Interviewer: The target is a DUF2634 domain-containing protein from Bacillota: MKTLKIVDDDLVFNNQGVLEMVEGPGEEVQALERTFSTNKGEFFMAPDFGFEYDVLKVKNPRNDMILLAMVDAVTYDARFKRITDLKISKDRSDRKIAISSKIIKTTGETLESEVIL

The starting minibinder is: SLLDEMIEVLQSIQSAIRNPTPEKKRKLKKKGLKVIEAILKESSDKEIRKLAKKLRKEVKKIKVGSKDRKKTVKRLRKARNGALPVLAWFMQQ

The predicted pose of the binder on its target:
Amino acid sequence: MKTLKIVDDDLVFNNQGVLEMVEGPGEEVQALERTFSTNKGEFFMAPDFGFEYDVLKVKNPRNDMILLAMVDAVTYDARFKRITDLKISKDRSDRKIAISSKIIKTTGETLESEVIL
Amino acid sequence: SLLDEMIEVLQSIQSAIRNPTPEKKRKLKKKGLKVIEAILKESSDKEIRKLAKKLRKEVKKIKVGSKDRKKTVKRLRKARNGALPVLAWFMQQ
């Protein structure tokens, strides 16, 4: 799939004044980044798109609820078939949650995902 | 791993909640029951066996041919509620 390149939430123009595009693995990574940077329900036109951040707005977020939110967010895009090799790491000192996983596409190909929340 | 297979079951449940077609319900039941039976075959732990049997009951209640969307989604949500404790158990291992 080919789509507009986004850097720091902005469109990118090449040195010829034409909008840059991303495709293949780069586009897939960008799509996941946009998914995780969007709060679920933020877009009324696509209310199921994004990550359900409410699961993190508790004193001790539950790993099963984080997993559910991640599964829901990733598999909203029909290109992403399933998640495997999930690892959730919580840093007590700065309250960051790192999620690493392998995403299996409908093509059978895989991509690595790491998200800091 | 059984954790990865249960994650796949959760994904199938979520997919069916979004659009509960007969195909998605059939695929969910087939995969879900297969993974549940694998858990029961491979695990002697009393707690995970209890959780797996409870989930099996909820998965069996899903009617592939039902046209009642509200009832179908309710049954799918109950299956999801049964799957989460199973996943939590495997994540603690």

All structures and binding outcomes here are computed, not measured.

The first trial is Arg18→Leu in binder helix 1. The arginine forms a salt bridge with target Asp72 and hydrogen bonds to target Thr75 and the backbones of both. Is the swap favourable or unfavourable for binding?

Designer: Unfavourable, by prediction, and no reliable pose emerges. Leucine can supply neither the charge nor the hydrogen bonds, which probably explains it. The starting design remains the baseline.

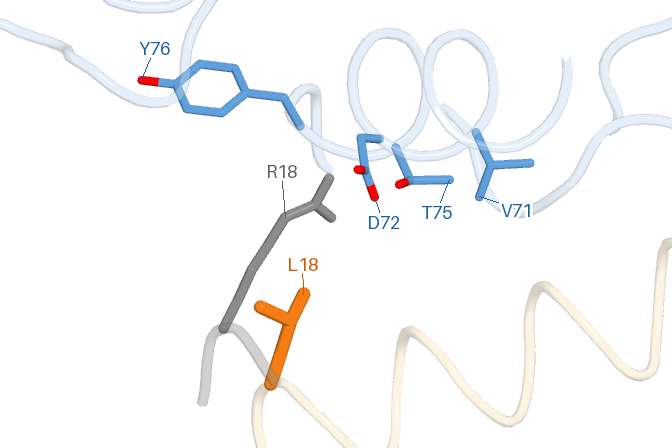
Arg18→Leu near target Asp72 and Thr75, with the old side chain gray, the new one orange and target residues blue. In every panel, a dashed line is a polar contact in that particular model; the text counts only contacts that most of the models share.

Interviewer: Next, Arg18→Tyr replaces that same salt-bridging arginine, alongside Arg80→Met in binder helix 4, where Arg80 rests against target Leu68. Do we lose affinity?

Designer: Yes, predicted affinity falls, and the binder's placement is uncertain. Losing the salt bridge is again plausible, but either swap could contribute.

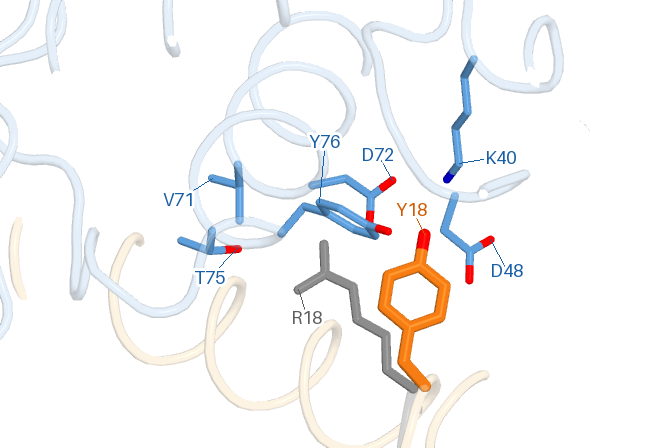
Arg18→Tyr, overlaid on the earlier pose, near target Asp48, Asp72, Thr75 and Tyr76.

Interviewer: Binder Leu10 touches target Leu67, Leu68 and Val71, while binder Leu84 touches target Asp64 and Leu68. Does Leu10→Tyr with Leu84→Met improve recognition?

Designer: No, modelled recognition worsens, with no dependable pose. Tyrosine may be too bulky and polar for that hydrophobic patch, though its effect isn't separable from methionine's.

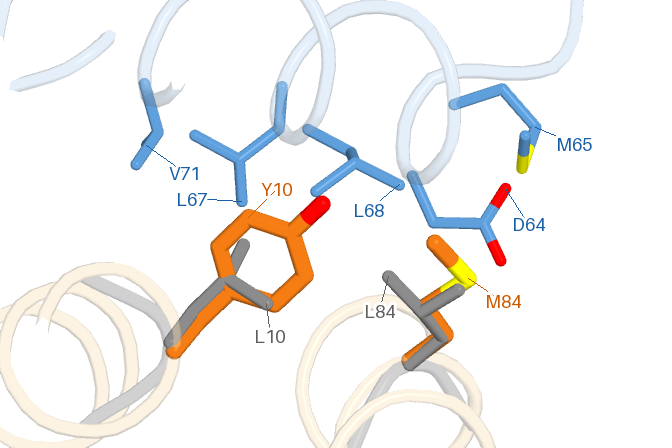
Leu10→Tyr and Leu84→Met, overlaid on the earlier pose, near target Asp64, Leu67, Leu68 and Val71.

Interviewer: In binder helix 1, Leu3 has no steady target contact, and Ile7 meets target Leu67, Ile83 and Leu86. How does Leu3→Tyr with Ile7→Leu change binding?

Designer: It boosts predicted binding greatly, and both swaps enter the baseline. Tyr3 lies against target Leu67 and Leu86 and hydrogen bonds to the Leu86 backbone, while Leu7 keeps only Leu67. Elsewhere, binder Leu10 loses target Leu67, binder Ala88 eases off target Asp64, and binder Arg18 loses its bond to the target's Thr75 side chain. Tyrosine's ring and hydroxyl seem suited to leucines beside an accessible backbone, but the credit belongs to the pair.

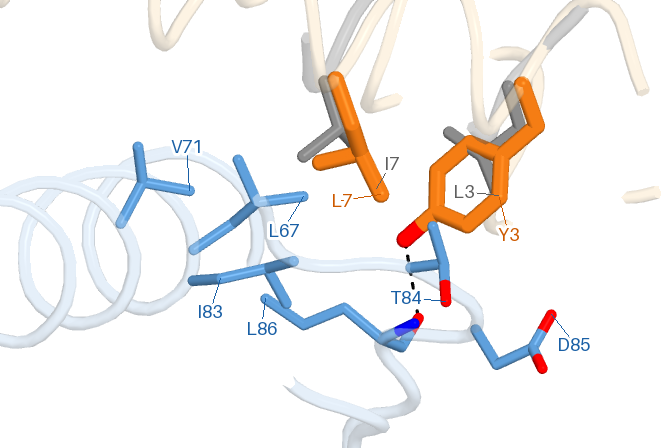
Leu3→Tyr and Ile7→Leu near target Leu67, Ile83 and Leu86.

Interviewer: Binder Leu10 now sits against target Leu68 and Val71. Relative to the baseline, is Leu10→Val a tighter or looser binder?

Designer: Much looser in the prediction, without a trustworthy pose. Valine probably falls short of those hydrophobic partners, and its branching near the backbone suits helices less.

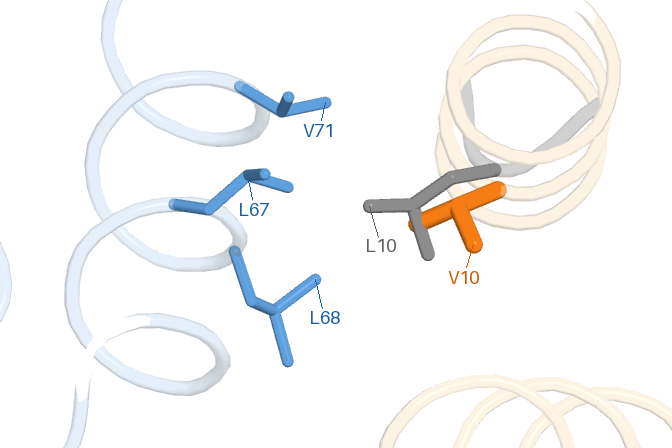
Leu10→Val near target Leu67, Leu68 and Val71.

Interviewer: Against those same partners, is Leu10→Phe favourable or unfavourable?

Designer: It is computed to be strongly unfavourable, again with no clear placement. With smaller and larger hydrophobic residues both losing, the site seems to need leucine's shape.

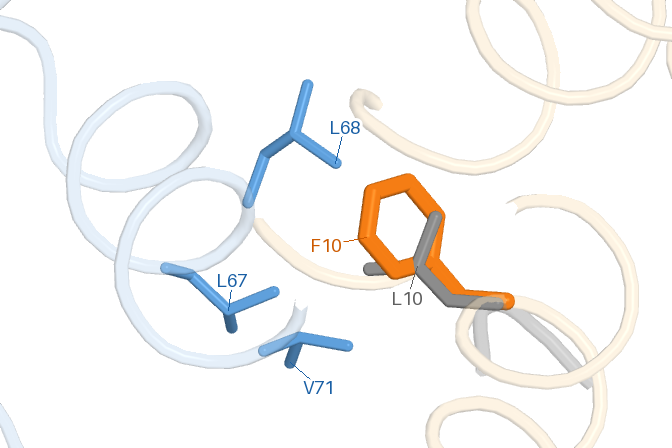
Leu10→Phe, overlaid on the earlier pose, near target Leu67, Leu68 and Val71.

Interviewer: In binder helix 4, Arg80 leans on target Leu68 and Ala88 only grazes target Asp64. If we make Arg80→His and Ala88→Leu, do we lose affinity?

Designer: Yes, expected affinity falls sharply. The binder sits differently, with His80 touching and hydrogen bonding to target Asp72, and Leu88 against target Leu67 and Leu68. These contacts may come at the expense of a better overall fit, though neither swap can be singled out.

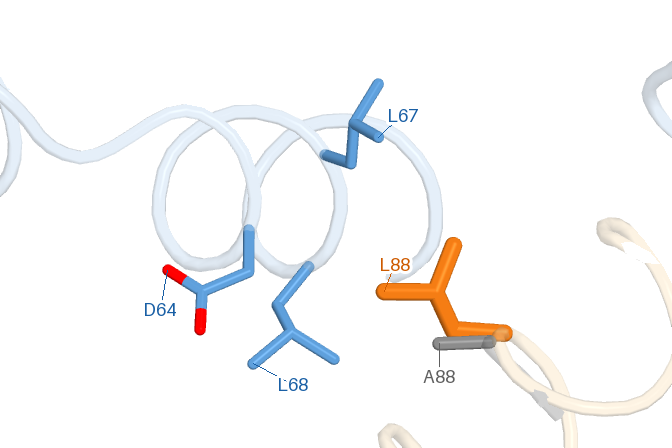
Ala88→Leu, with the old binder overlaid on the new pose, near target Asp64, Leu67 and Leu68.

Interviewer: Binder Gln11, in helix 1, touches target Val71, Thr75 and Arg82 and hydrogen bonds to the target's Ile83 backbone. Does Gln11→Asn improve recognition?

Designer: No, predicted recognition worsens greatly, and the pose is unresolved. Asparagine keeps the amide but is one carbon shorter, so reach probably matters.

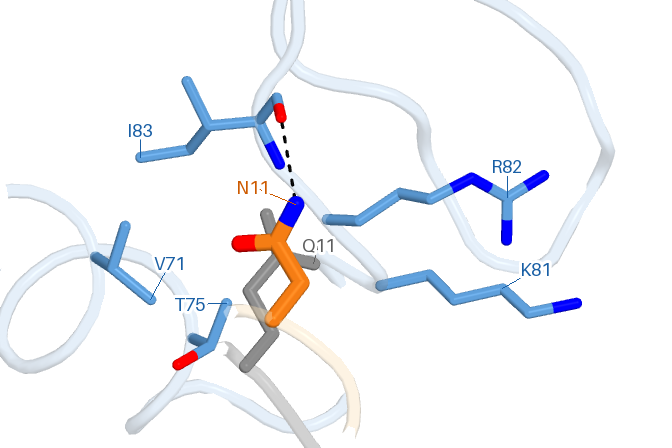
Gln11→Asn near target Val71, Thr75, Arg82 and Ile83.

Interviewer: Binder Arg18 still pairs with target Asp72 and bonds to the backbone there and at Thr75. How does Arg18→Val change binding?

Designer: It erodes modelled binding. Val18 makes no steady target contact, which supports the idea that this position needs a long, positive side chain.

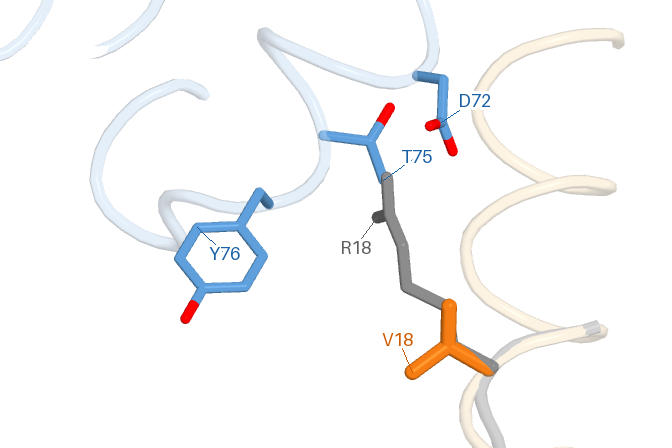
Arg18→Val near target Asp72, Thr75 and Tyr76.

Interviewer: Binder Tyr3 covers target Leu67 and Leu86 and bonds to the latter's backbone. Is Tyr3→Asn tighter or looser than the baseline?

Designer: Far looser, as computed, with no convincing pose. Asparagine can hydrogen bond but likely lacks the ring's reach and hydrophobic surface. Binder Leu7 is still present, so position 3 matters in its own right.

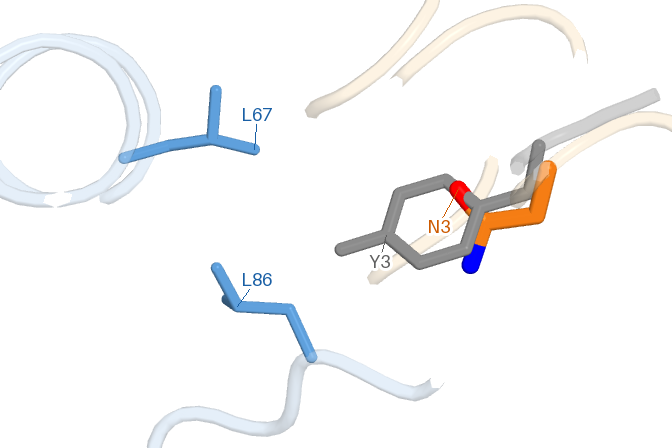
Tyr3→Asn near target Leu67 and Leu86.

Interviewer: Next door, binder Asp4 touches target Thr84 and bonds to the backbone of target Asp85, close to that residue's negative charge. Is Asp4→His favourable or unfavourable?

Designer: Strongly unfavourable in the prediction. His4 touches and hydrogen bonds to Asp85, binder Leu7 gains target Ile83 and Asp85, and binder Gln11 also gains Ile83. However, binder Tyr3 loses target Leu67, and binder Leu10 loses target Leu68 and Val71. Relieving the repulsion apparently doesn't repay that lost hydrophobic packing.

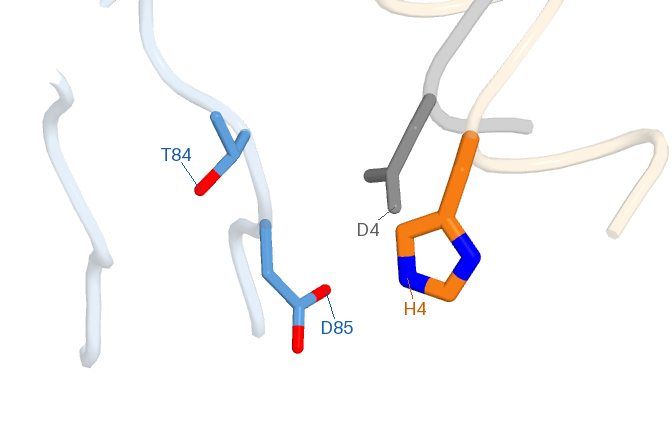
Asp4→His near target Thr84 and Asp85.

Interviewer: Binder Leu84, in helix 4, lies against target Asp64 and Leu68. With Leu84→Tyr, do we lose affinity?

Designer: Yes, predicted affinity drops steeply, leaving no reliable pose. The larger ring may crowd the target helix.

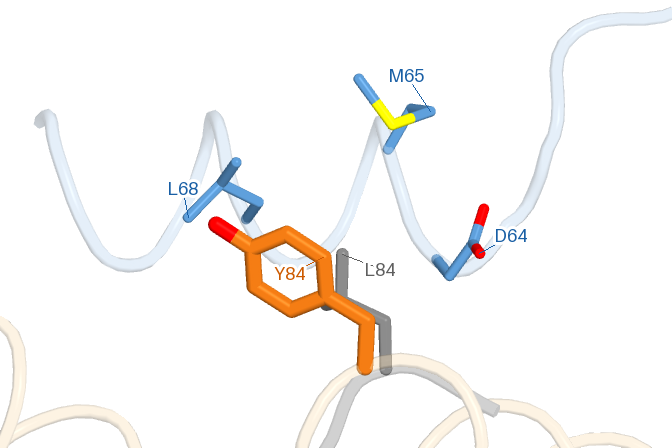
Leu84→Tyr near target Asp64, Met65 and Leu68.

Interviewer: Binder Trp89, also in helix 4, has no lasting target contact. Does Trp89→Arg improve recognition?

Designer: No, modelled recognition is about the same. Binder Gln11 gains packing against target Ile83, but Arg89 stays out of the interface, presumably why it is tolerated. The baseline keeps tryptophan.

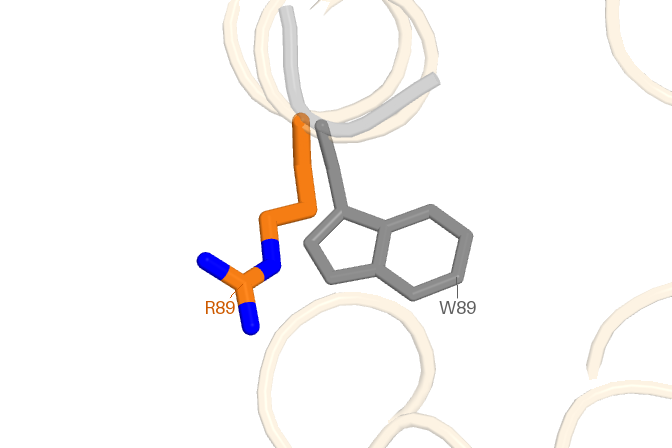
Trp89→Arg, with no target residue close enough to draw.

Interviewer: Nearby, binder Leu87 presses on target Leu67. What does Leu87→Val do to binding?

Designer: It erodes predicted binding severely, and the placement becomes uncertain. Valine is probably too short to maintain that contact.

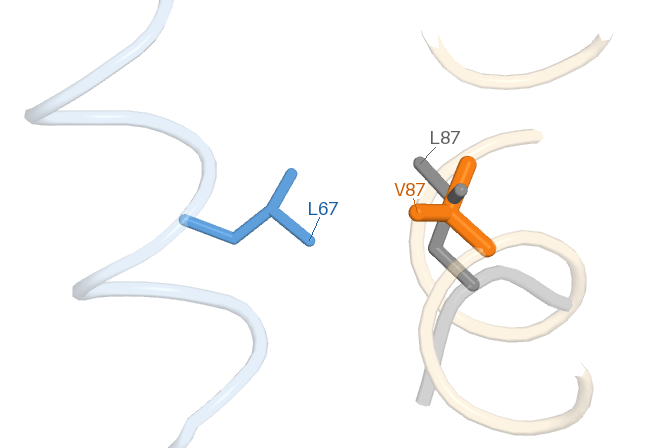
Leu87→Val near target Leu67.

Interviewer: Binder Gly82 sits in helix 4 without a steady target contact. Is Gly82→Ala tighter or looser?

Designer: Tighter, by prediction, and it joins the baseline. Ala82 has no steady contact either. Binder Gln11 loses target Arg82, and now touches target Thr75 and bonds to the target's Lys81 backbone. The contacts don't explain the gain, but alanine favours helices more than glycine and may steady this one.

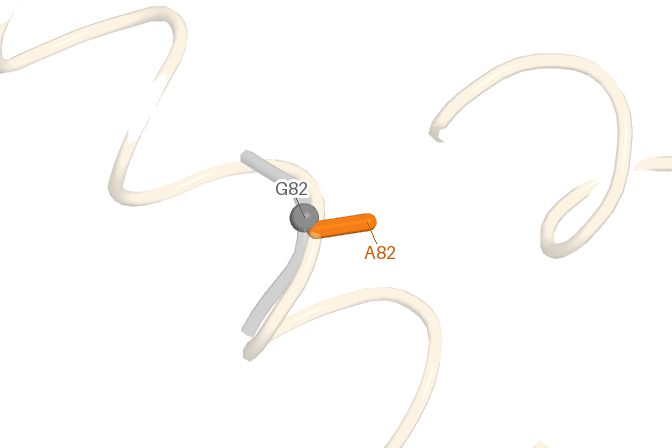
Gly82→Ala, with no target residue close enough to draw.

Interviewer: Gln11→Arg replaces that glutamine at target Thr75 and Lys81, while Ala88→Ile replaces the alanine skimming target Asp64. Is the pair favourable or unfavourable?

Designer: Its computed effect is very unfavourable, with no dependable pose. Arginine may be repelled by target Lys81 and Arg82, or isoleucine may crowd Asp64. This trial can't distinguish them.

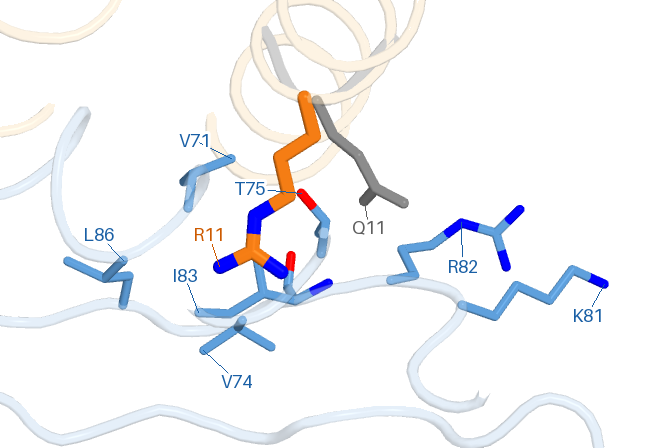
Gln11→Arg, overlaid on the earlier pose, near target Thr75, Lys81 and Arg82.

Interviewer: Binder Ser12, in helix 1, makes no consistent target contact. If we make Ser12→Asn, do we lose affinity?

Designer: No, we gain predicted affinity, and the swap is carried forward. Asn12 has no consistent target contact either, so the contacts leave this gain unexplained.

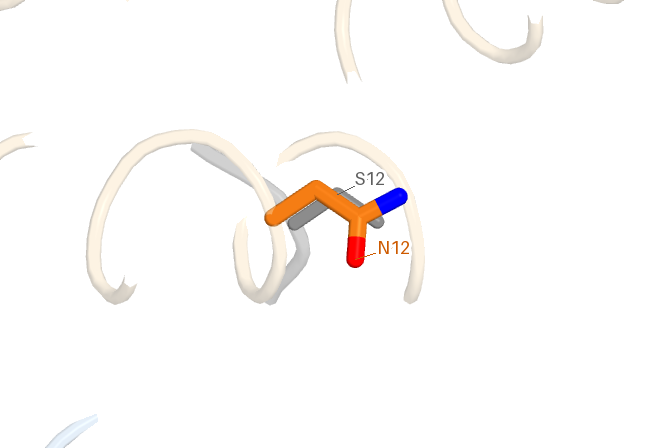
Ser12→Asn, with no target residue close enough to draw.

Interviewer: Returning to binder Leu87, against target Leu67, does Leu87→Trp improve recognition?

Designer: No, expected recognition is far worse, with no clear pose. Tryptophan is probably too large. Together with the valine result, that suggests a close size requirement.

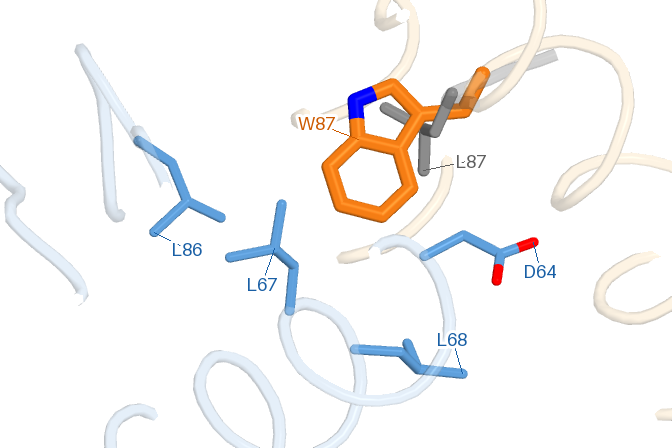
Leu87→Trp near target Asp64, Leu67, Leu68 and Leu86.

Interviewer: Binder Gln11 still meets target Thr75 and the Lys81 backbone, and binder Ala88 brushes target Asp64. How does Gln11→Tyr with Ala88→Tyr change binding?

Designer: It erodes predicted binding greatly. Tyr11 spreads across target Val71, Val74, Thr75, Lys81, Arg82 and Ile83 and bonds to the target's Phe80 backbone, while Tyr88 meets Asp64. Binder Leu7 gains target Leu86, but binder Gln14 trades target Leu68 for Thr75, and binder Leu84 loses Asp64. Binder Arg18 leaves target Asp48 and nears the target's positive Lys40. The rings together may displace contacts worth more than those they add.

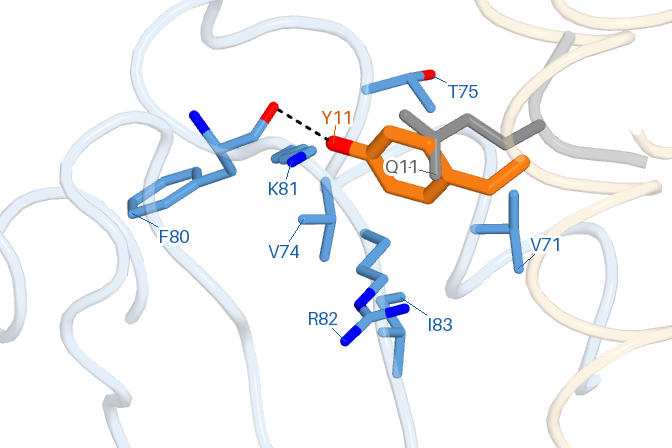
Gln11→Tyr near target Val71, Thr75, Phe80, Lys81 and Arg82.

Interviewer: Which design is best overall?

Designer: The one carrying Leu3→Tyr, Ile7→Leu, Ser12→Asn and Gly82→Ala, predicted to bind far better than the start: SLYDEMLEVLQNIQSAIRNPTPEKKRKLKKKGLKVIEAILKESSDKEIRKLAKKLRKEVKKIKVGSKDRKKTVKRLRKARNAALPVLAWFMQQ

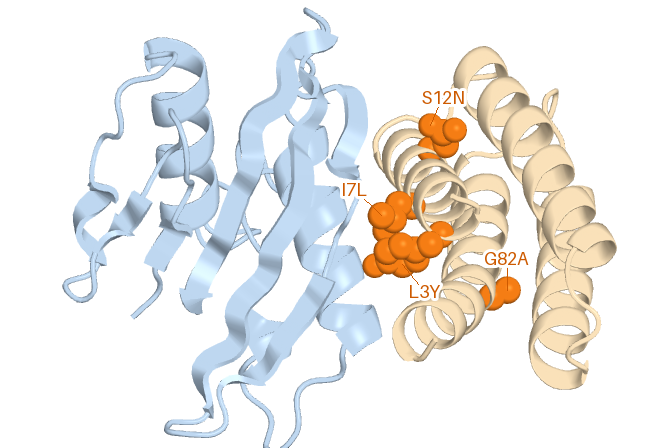
The final complex, with the target pale blue, the binder pale orange and the changed side chains as orange spheres.

Interviewer: What does this target want from a binder?

Designer: The predictions favour closely fitted hydrophobic packing over target Leu67, Leu68, Val71 and Leu86. The binder supplies it through leucines at 7, 10, 84 and 87, and a tyrosine at 3 that also bonds to the target backbone.

Around that patch, they favour binder Asp4 and Gln11 for backbone hydrogen bonds, and binder Arg18 for its salt bridge to target Asp72. Binder Glu8 pairs with target Arg82, binder Gln14 bonds to target Asp72, and binder Met91 covers target Asn63, Asp64 and Leu67, though no trial tests those positions. Away from the interface, alanine at 82 and asparagine at 12 are preferred.

On the binder, the predictions argue against shrinking or enlarging Leu10 or Leu87, putting a ring at 4 or 84, shortening Tyr3 or Gln11, and removing Arg18's charge. Keeping position 88 small also looks prudent, although bulkier residues there appear only alongside other swaps.